Nanobody mutations against a bacterial cytidine deaminase

The target is a bacterial cytidine deaminase, an enzyme that converts cytidine to uridine. The chemical problem is a mixed surface: greasy patches on a helix and a neighboring strand must be covered, while the charged and polar groups around them need suitable partners. The binder is a nanobody, a single antibody domain that reaches its target mainly through three loops, CDR1, CDR2 and CDR3. All structures are modelled, and the outcomes are computed interface rankings, not measured affinities.

Target sequence: MLINDKVLLQMANDARKNAYCPYSKFPVGAALLCSDGAVFTGVNVENAVNGLSICAERTAIFKAISEGHHDFVKLAVSCASDACRPCGACRQVIFEHAPEIEILMGNPDGSFVRTTIRDLLPEAFERPG
Starting nanobody: QVQLQESGGGLEQPGGSLRLSCATSGVYSRDYVGGWYRQAPGKQRELVATFVGEEDAVYADFVEGRFTISRDNAKNTVYLQMNGLRPEDTAVYYCHAVMPGKRSSVLRAYWGQGTQVTVSS

Here is the predicted structure of the unmutated complex.
């Protein structure tokens, strides 16, 4: 009994207006749905030192974890590109915390491409056991 | 705890109208979601219409312009005006909100108890 996919994507899209992206000029929004119905939004927060920039997906995930939520079922990502894709670093962070998560990659017209983190990051790094 | 109270359901004829209301103990705002889902017997609960943020409303395709969502922020109430009712609109209609809990800053989904809408065939 969870939020509709189009609604979750629209929450990601609405969040974009709060992005801090003076260097790329490319706002990205994310909306992270937890199994208990909690939702955490995120936006990219850039830094002049590129390695210190934080993507929307990581912002949402880190916010959720810091509030004690760990069971993530769906992540929507919105930006101006077709099938808005997480970057490689964000894919690794998503995999670490939610290896079974479904991802909605938004299109500018409000539709989306549905995938999973396992499809986006096959053979993901895991610590040897 | 946030509480949602629906009203306005009932029995109607095809082509008729109903207006559903949902009052909440929380405050609807630009950062919250508030609207309506429905569940017919044996079916999954599906979106009907909801606000997302400030003034954006999302409607399911099956609404086809027949339903209109609105809100009164002074009364913390969301409305669903249902026109052109069809037998397939028969379902339990649930108020839904995403907002902070009374003692938390975490956004959570809240659901009403549901109100039955029946459209005769």
């Amino acid at each position: 009994m969870l939020i509709n996919d189009k609604v979750l994507l629209q929450m990601a899209n609405d969040a974009r207006k709060n992005a801090y992206c003076p260097y790329s000029k490319f706002p990205v929004g994310a909306a992270l749905l937890c199994s208990d119905g909690a939702v955490f939004t995120g936006v990219n927060v850039e830094n002049a030192v590129n390695g210190l920039s934080i993507c929307a997906e990581r912002t949402a995930i880190f916010k959720a974890i810091s509030e004690g939520h760990h069971d993530f079922v769906k992540l929507a990502v919105s930006c101006a590109s077709d099938a808005c894709r997480p970057c490689g670093a964000c894919r690794q962070v998503i995999f670490e915390h939610a290896p079974e998560i479904e991802i909605l990659m938004g299109n500018p017209d409000g539709s989306f491409v549905r995938t999973t983190i396992r499809d986006l990051l096959p053979e993901a790094f895991e610590r040897p056991g | 705890q946030v509480q949602l109270q629906e009203s306005g359901g009932g029995l109607e004829q095809p082509g008729g109208s109903l207006r559903l209301s949902c009052a909440t103990s929380g405050v609807y705002s630009r950062d919250y979601v508030g609207g309506w889902y429905r569940q017919a017997p044996g079916k999954q609960r599906e979106l009907v219409a909801t606000f997302v943020g400030e003034e954006d409303a999302v409607y399911a395709d099956f609404v086809e312009g027949r339903f209109t969502i609105s809100r009164d922020n002074a009364k913390n109430t969301v409305y669903l005006q249902m026109n052109g009712l069809r037998p397939e609109d028969t379902a339990v209609y649930y108020c839904h909100a995403v907002m902070p809990g009374k003692r938390s800053s975490v956004l959570r989904a809240y659901w009403g108890q549901g109100t039955q809408v029946t459209v005769s065939s």

Residues are numbered sequentially along each chain, not by an antibody scheme. In the starting model, the binder's Val33 (CDR1) and Val52 (CDR2) packed against target Met11, and Val52 also covered target Gln10. Binder Thr50 and Leu47 lay on target Val7. The side chain of binder Tyr37 hydrogen-bonded to the backbone of target Asn4. In CDR3, Val106 packed on target Phe40, Leu107 paired backbone to backbone with target Val39, and Arg108 formed a salt bridge with target Asp36. Binder Asp56 hydrogen-bonded to target Gln10 but sat near the like-charged target Asp14. Each step below tested its mutations on the template, meaning the best-ranked design up to that point.

Step 1. The mutation was E54M, in CDR2. The variant ranked worse, so the template stayed the same. Glu54 had no steady contact with the target, and the model of the Met54 variant was too uncertain to show what the new side chain did. Met is greasy where Glu is charged, but the contacts do not explain the predicted loss.

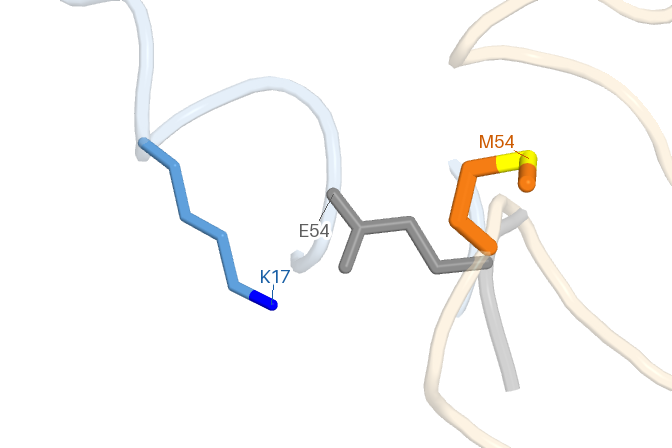
E54M near target Lys17, with the old side chain in gray, the new one in orange and target residues in blue. Throughout, dashed lines are the polar contacts of just the one model drawn; the text follows the consensus of the predictions, so the two can differ.

Step 2. The mutation was A109P, near the end of CDR3. Predicted affinity increased, and Pro109 became part of the template. Ala109 had only grazed target Gly37, whereas Pro109 packed against it. The larger, rigid side chain probably filled space that Ala left open. The gain came even though the modelled salt bridge between binder Asp61 and target Lys6 disappeared.

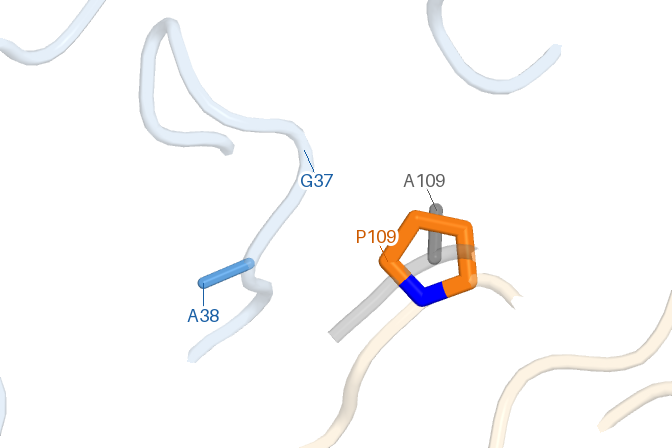
A109P beside target Gly37 and Ala38.

Step 3. Two mutations were made together, V52L in CDR2 and R108T in CDR3. The pair ranked far worse than the template and was dropped. Val52 had packed on target Gln10 and Met11; Arg108 had paired with target Asp36, packed on Ala38 and hydrogen-bonded to His69. The variant's binding pose could not be modelled reliably, so its new contacts are unknown. This step alone cannot say which mutation did the harm.

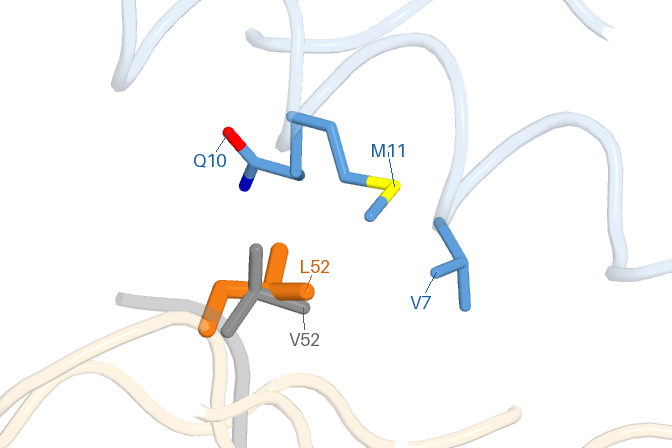
V52L, one of the two mutations, near target Val7, Gln10 and Met11.

Step 4. The mutation was V52T, again in CDR2. It brought a large predicted loss, and Val52 was kept. Thr is close to Val in size but carries a polar hydroxyl, which is probably a poor exchange beside the greasy side chain of target Met11. No dependable pose emerged, so that remains an inference from the contacts Val52 had made.

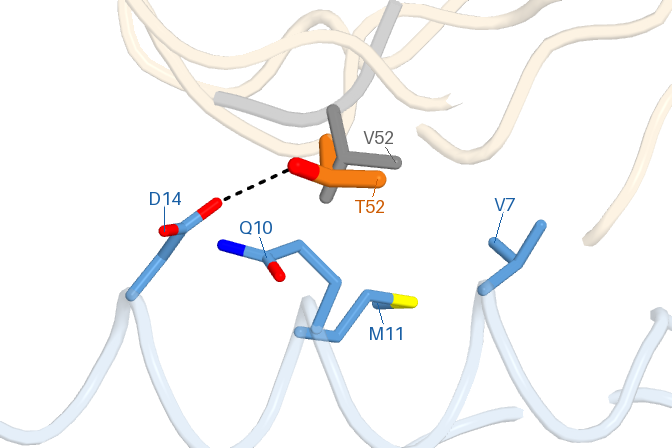
V52T near target Val7, Gln10, Met11 and Asp14.

Step 5. The mutation was T50P, at the start of CDR2. Predicted affinity decreased sharply, and the template did not change. Thr50 had packed on target Val7. Pro restricts the backbone, which may have disturbed the way CDR2 was held, but the model gave no trustworthy placement for Pro50 to test this.

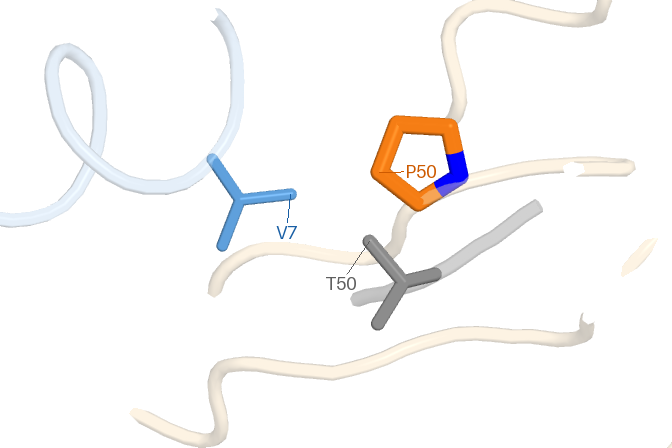
T50P near target Val7.

Step 6. The mutation was Y32E, in CDR1. The ranking was essentially unchanged, and Tyr32 stayed in the template. Neither Tyr32 nor Glu32 held a steady contact with the target, so there was probably little at this position to win or lose. Elsewhere, binder Val58 picked up packing on target Val7, without a clear effect on the ranking.

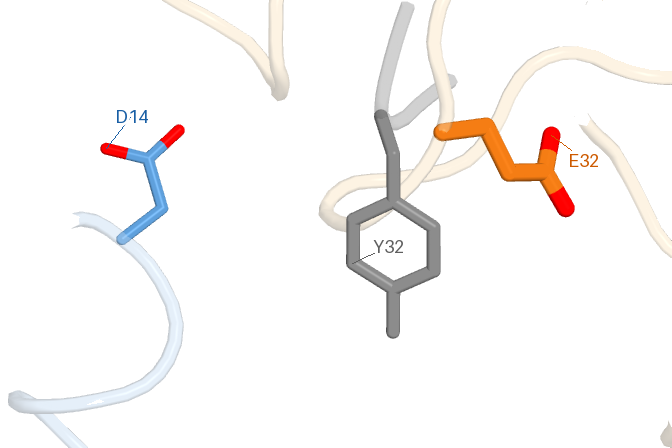
Y32E near target Asp14.

Step 7. The mutation was V52M, at the CDR2 position seen in steps 3 and 4. The variant ranked far worse, and Val52 remained. Met is greasy like Val but longer and more flexible, so it probably did not fit the space where Val52 met target Gln10 and Met11. With no reliable pose for the variant, its actual contacts cannot be read.

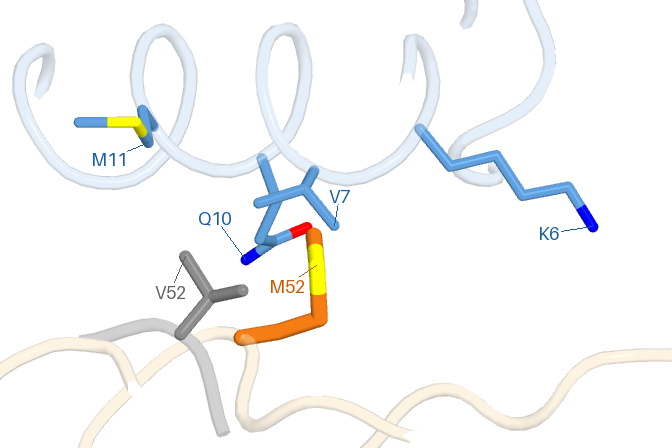
V52M laid onto the earlier design's pose, near target Lys6, Val7, Gln10 and Met11.

Step 8. The mutation was E54T, at the position tested in step 1. Predicted affinity held about level, and the template kept Glu54. Both side chains only brushed target Asp14 and Lys17, which fits the small effect. The model regained the salt bridge between binder Asp61 and target Lys6, but this brought no clear advantage.

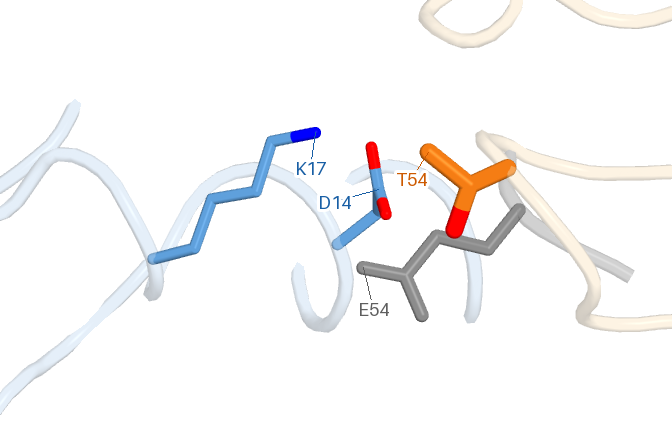
E54T near target Asp14 and Lys17.

Step 9. The mutation was R108N, in CDR3. It ranked better than the template and was carried forward. That is surprising from the contacts alone: Arg108 had a salt bridge with target Asp36, packing on Ala38 and a hydrogen bond to His69, while Asn108 held nothing steadily. Binder Ser105 did gain a hydrogen bond to target Glu67. Perhaps holding the long, charged Arg in place cost more than its contacts returned.

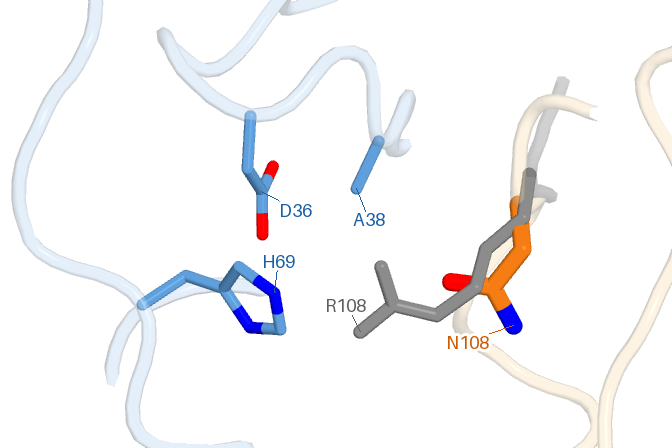
R108N near target Asp36, Ala38 and His69.

Step 10. Two CDR2 mutations were combined, D56Q and V58L. The pair ranked worse, and both original residues were retained. Asp56 had hydrogen-bonded to target Gln10; Gln56 made no steady contact, although it removed the like charge near target Asp14. Val58 had packed on Gln10, while Leu58 shifted to target Lys6 and Val7, and binder Thr50 lost its packing on Val7. The lost hydrogen bond may have contributed, but the two effects cannot be separated.

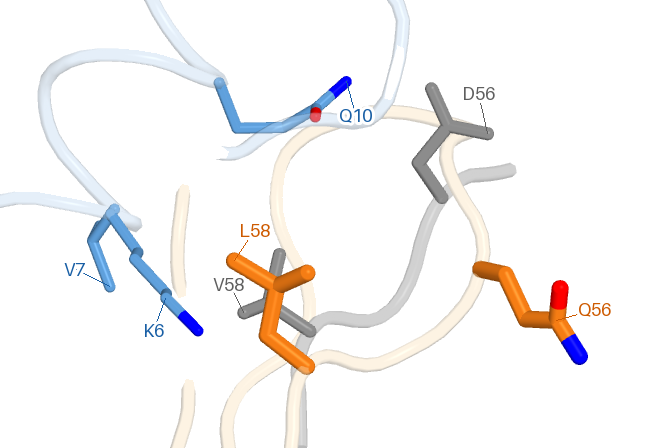
D56Q and V58L near target Lys6, Val7 and Gln10.

Step 11. The mutation was V52I, in CDR2. Another large predicted loss followed, and Val52 was retained. Ile is as greasy as Val and only one carbon larger, so lost greasiness is an unlikely cause; tight space is more plausible. The variant's pose was unreliable, leaving no new contacts to check.

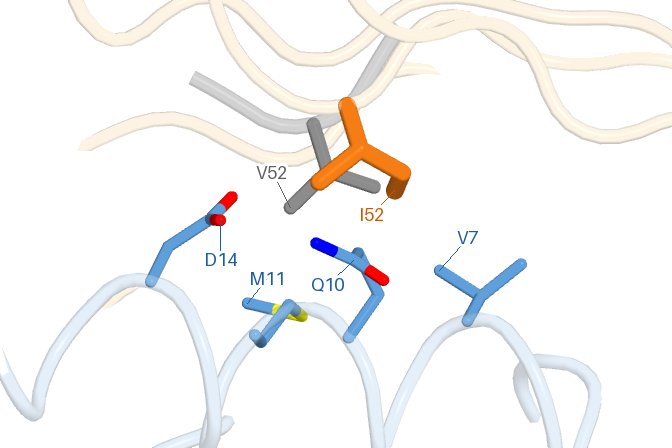
V52I near target Val7, Gln10, Met11 and Asp14.

Step 12. Two mutations were made together, V52I in CDR2 and R103N in CDR3. Predicted affinity again fell far below that of the template, which was left as it was. This time the model could be read: Ile52 packed on target Val7 and Gln10, no longer on Met11, and binder Asp56 lost its hydrogen bond to Gln10. Arg103 had formed a salt bridge with target Glu67 that the uncharged Asn103 could not make. Since V52I alone had also ranked far worse, the share owed to R103N is unclear.

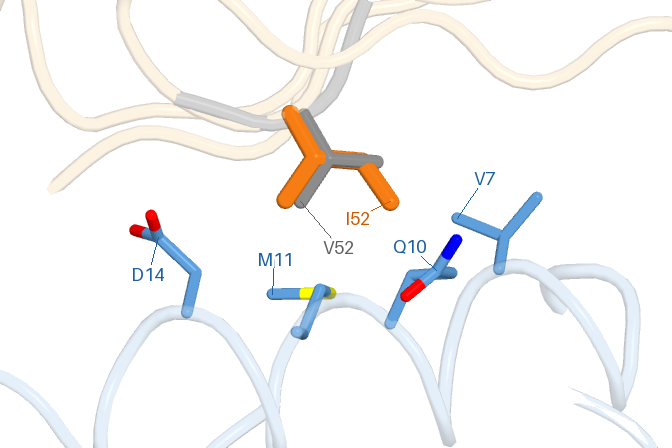
V52I, one of the two mutations, near target Val7, Gln10, Met11 and Asp14.

Step 13. Two CDR3 mutations were made together, V98L and S104R. The double mutant ranked better and became the template. Val98 had only grazed target Ile3 and Met11, whereas Leu98 packed on both and on Val39, a sensible match of greasy side chains. Neither Ser104 nor Arg104 touched the target steadily. Binder Ser105 gained packing on Glu67, and Pro109 on Ala38. Leu98 offers the clearer explanation, but the mutations were never tested apart.

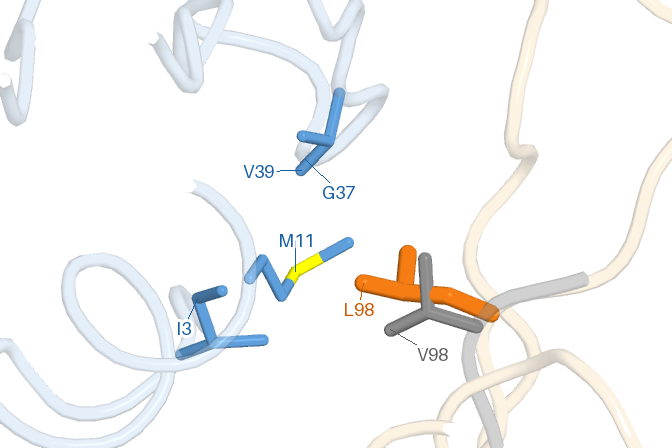
V98L, one of the two mutations, near target Ile3, Met11, Gly37 and Val39.

Step 14. The mutation was V52I, now tested on the updated template. The result was a predicted loss, plain but smaller than in step 11, and Val52 stayed. Ile52 packed on target Val7 and Gln10 but gave up Met11, and binder Val58 lost its packing on Val7. The extra carbon probably shifted CDR2 away from its better fit.

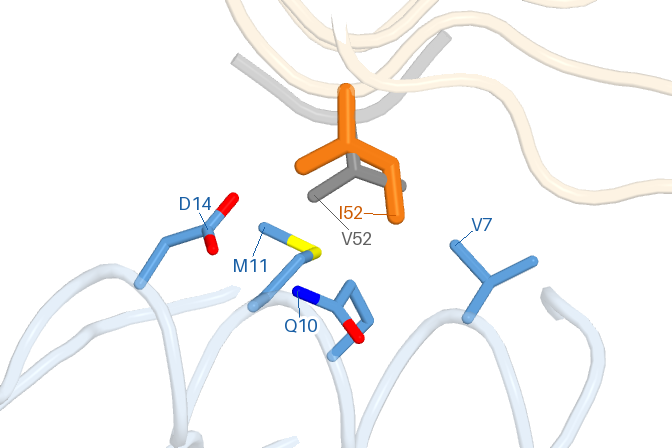
V52I on the updated template, near target Val7, Gln10, Met11 and Asp14.

Step 15. The mutation was G101D, in CDR3. Predicted affinity increased, and Asp101 was kept. Neither Gly101 nor Asp101 touched the target, so any benefit was indirect. Around target Glu67 the contacts were rearranged: binder Arg103 lost its salt bridge and packing, Arg104 packed there instead, and the backbones of Ser105 and Val106 gained hydrogen bonds to Glu67. Replacing flexible Gly may have steadied a favorable loop shape.

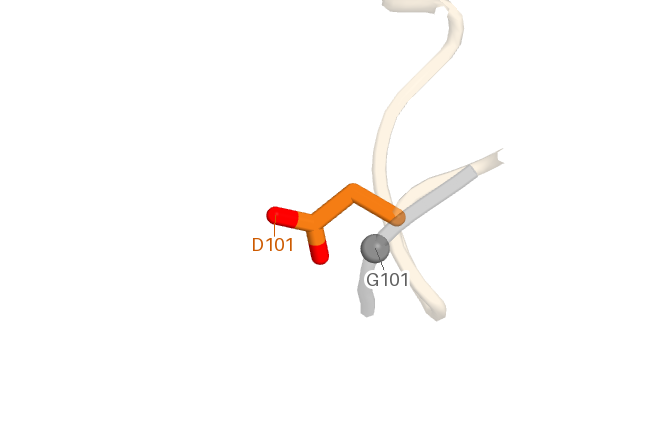
G101D, with no target residue close enough to be drawn.

Step 16. The mutation was A57I, in CDR2. The variant ranked better, and Ile57 joined the template. Position 57 had no steady target contact before or after. Yet binder Tyr32, in CDR1, now packed on target Met11 and hydrogen-bonded to Asp14. The bulkier Ile may have favored this arrangement indirectly, though the contacts do not show how.

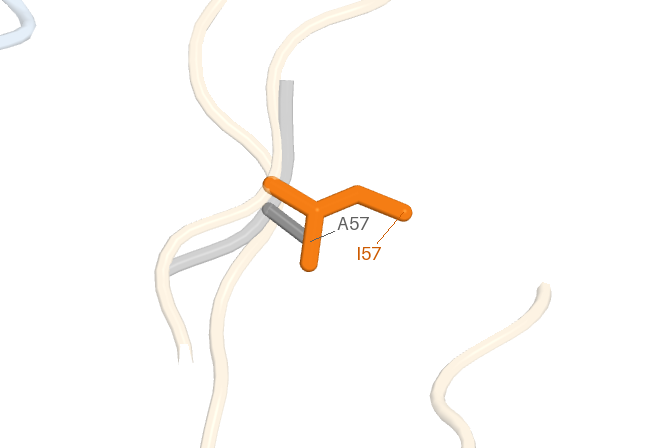
A57I, with no target residue close enough to be drawn.

Step 17. The mutation was V106M, in CDR3. It ranked worse, and Val106 was kept. Met106 reached more of the target, packing on Ala38, Phe40 and His69, where Val106 had packed on Phe40 alone. But the backbone hydrogen bonds from binder residues 105 and 106 to target Glu67 were lost, as was Arg104's packing there. The longer side chain probably gained surface at the expense of that polar network.

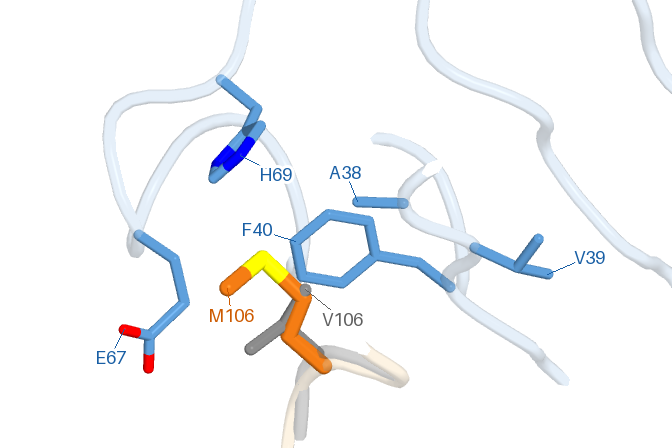
V106M near target Ala38, Val39, Phe40, Glu67 and His69.

The best-ranked design was therefore the template from step 16, with A57I, V98L, G101D, S104R, R108N and A109P. It ranked far better than the starting nanobody, and its interface was modelled with confidence.

Final nanobody: QVQLQESGGGLEQPGGSLRLSCATSGVYSRDYVGGWYRQAPGKQRELVATFVGEEDIVYADFVEGRFTISRDNAKNTVYLQMNGLRPEDTAVYYCHALMPDKRRSVLNPYWGQGTQVTVSS

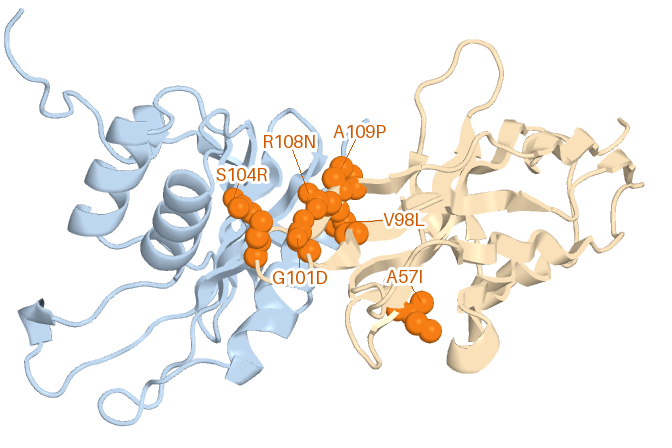
The whole final complex, with the target in pale blue, the binder in pale orange and the side chains that differ from the start as orange spheres.

What this target wants from a binder

The predictions favor a compact, greasy center. Binder position 52 is the most demanding: Val covers target Gln10 and Met11, and Thr, Met and Ile all ranked worse alone, as did Leu in a pair. Thr50 should stay beside target Val7 and not become Pro. Leu at position 98 suits target Ile3, Met11 and Val39, though its benefit was seen only together with S104R.

In CDR3, the predictions favor Pro at 109 against target Gly37 and Ala38, and Val over Met at 106, where the backbone can hydrogen-bond to target Glu67. A salt bridge is not automatically worth keeping: Asn at 108 ranked better than an Arg paired with target Asp36. In CDR2, Asp56 and Val58 are best kept as a pair, since which of their replacements did the harm is unknown.

Positions without direct contact still matter. Asp101 and Ile57 improved the predicted ranking, perhaps through loop shape. At position 54, Thr was tolerated but Met was not. At 32, Glu matched Tyr in an earlier template, but that test came before Tyr32 gained its contacts with target Met11 and Asp14, so Tyr is the safer choice now. The main things to avoid are extra bulk or polarity at 52, Pro at 50, and added reach at 106 that costs backbone hydrogen bonds.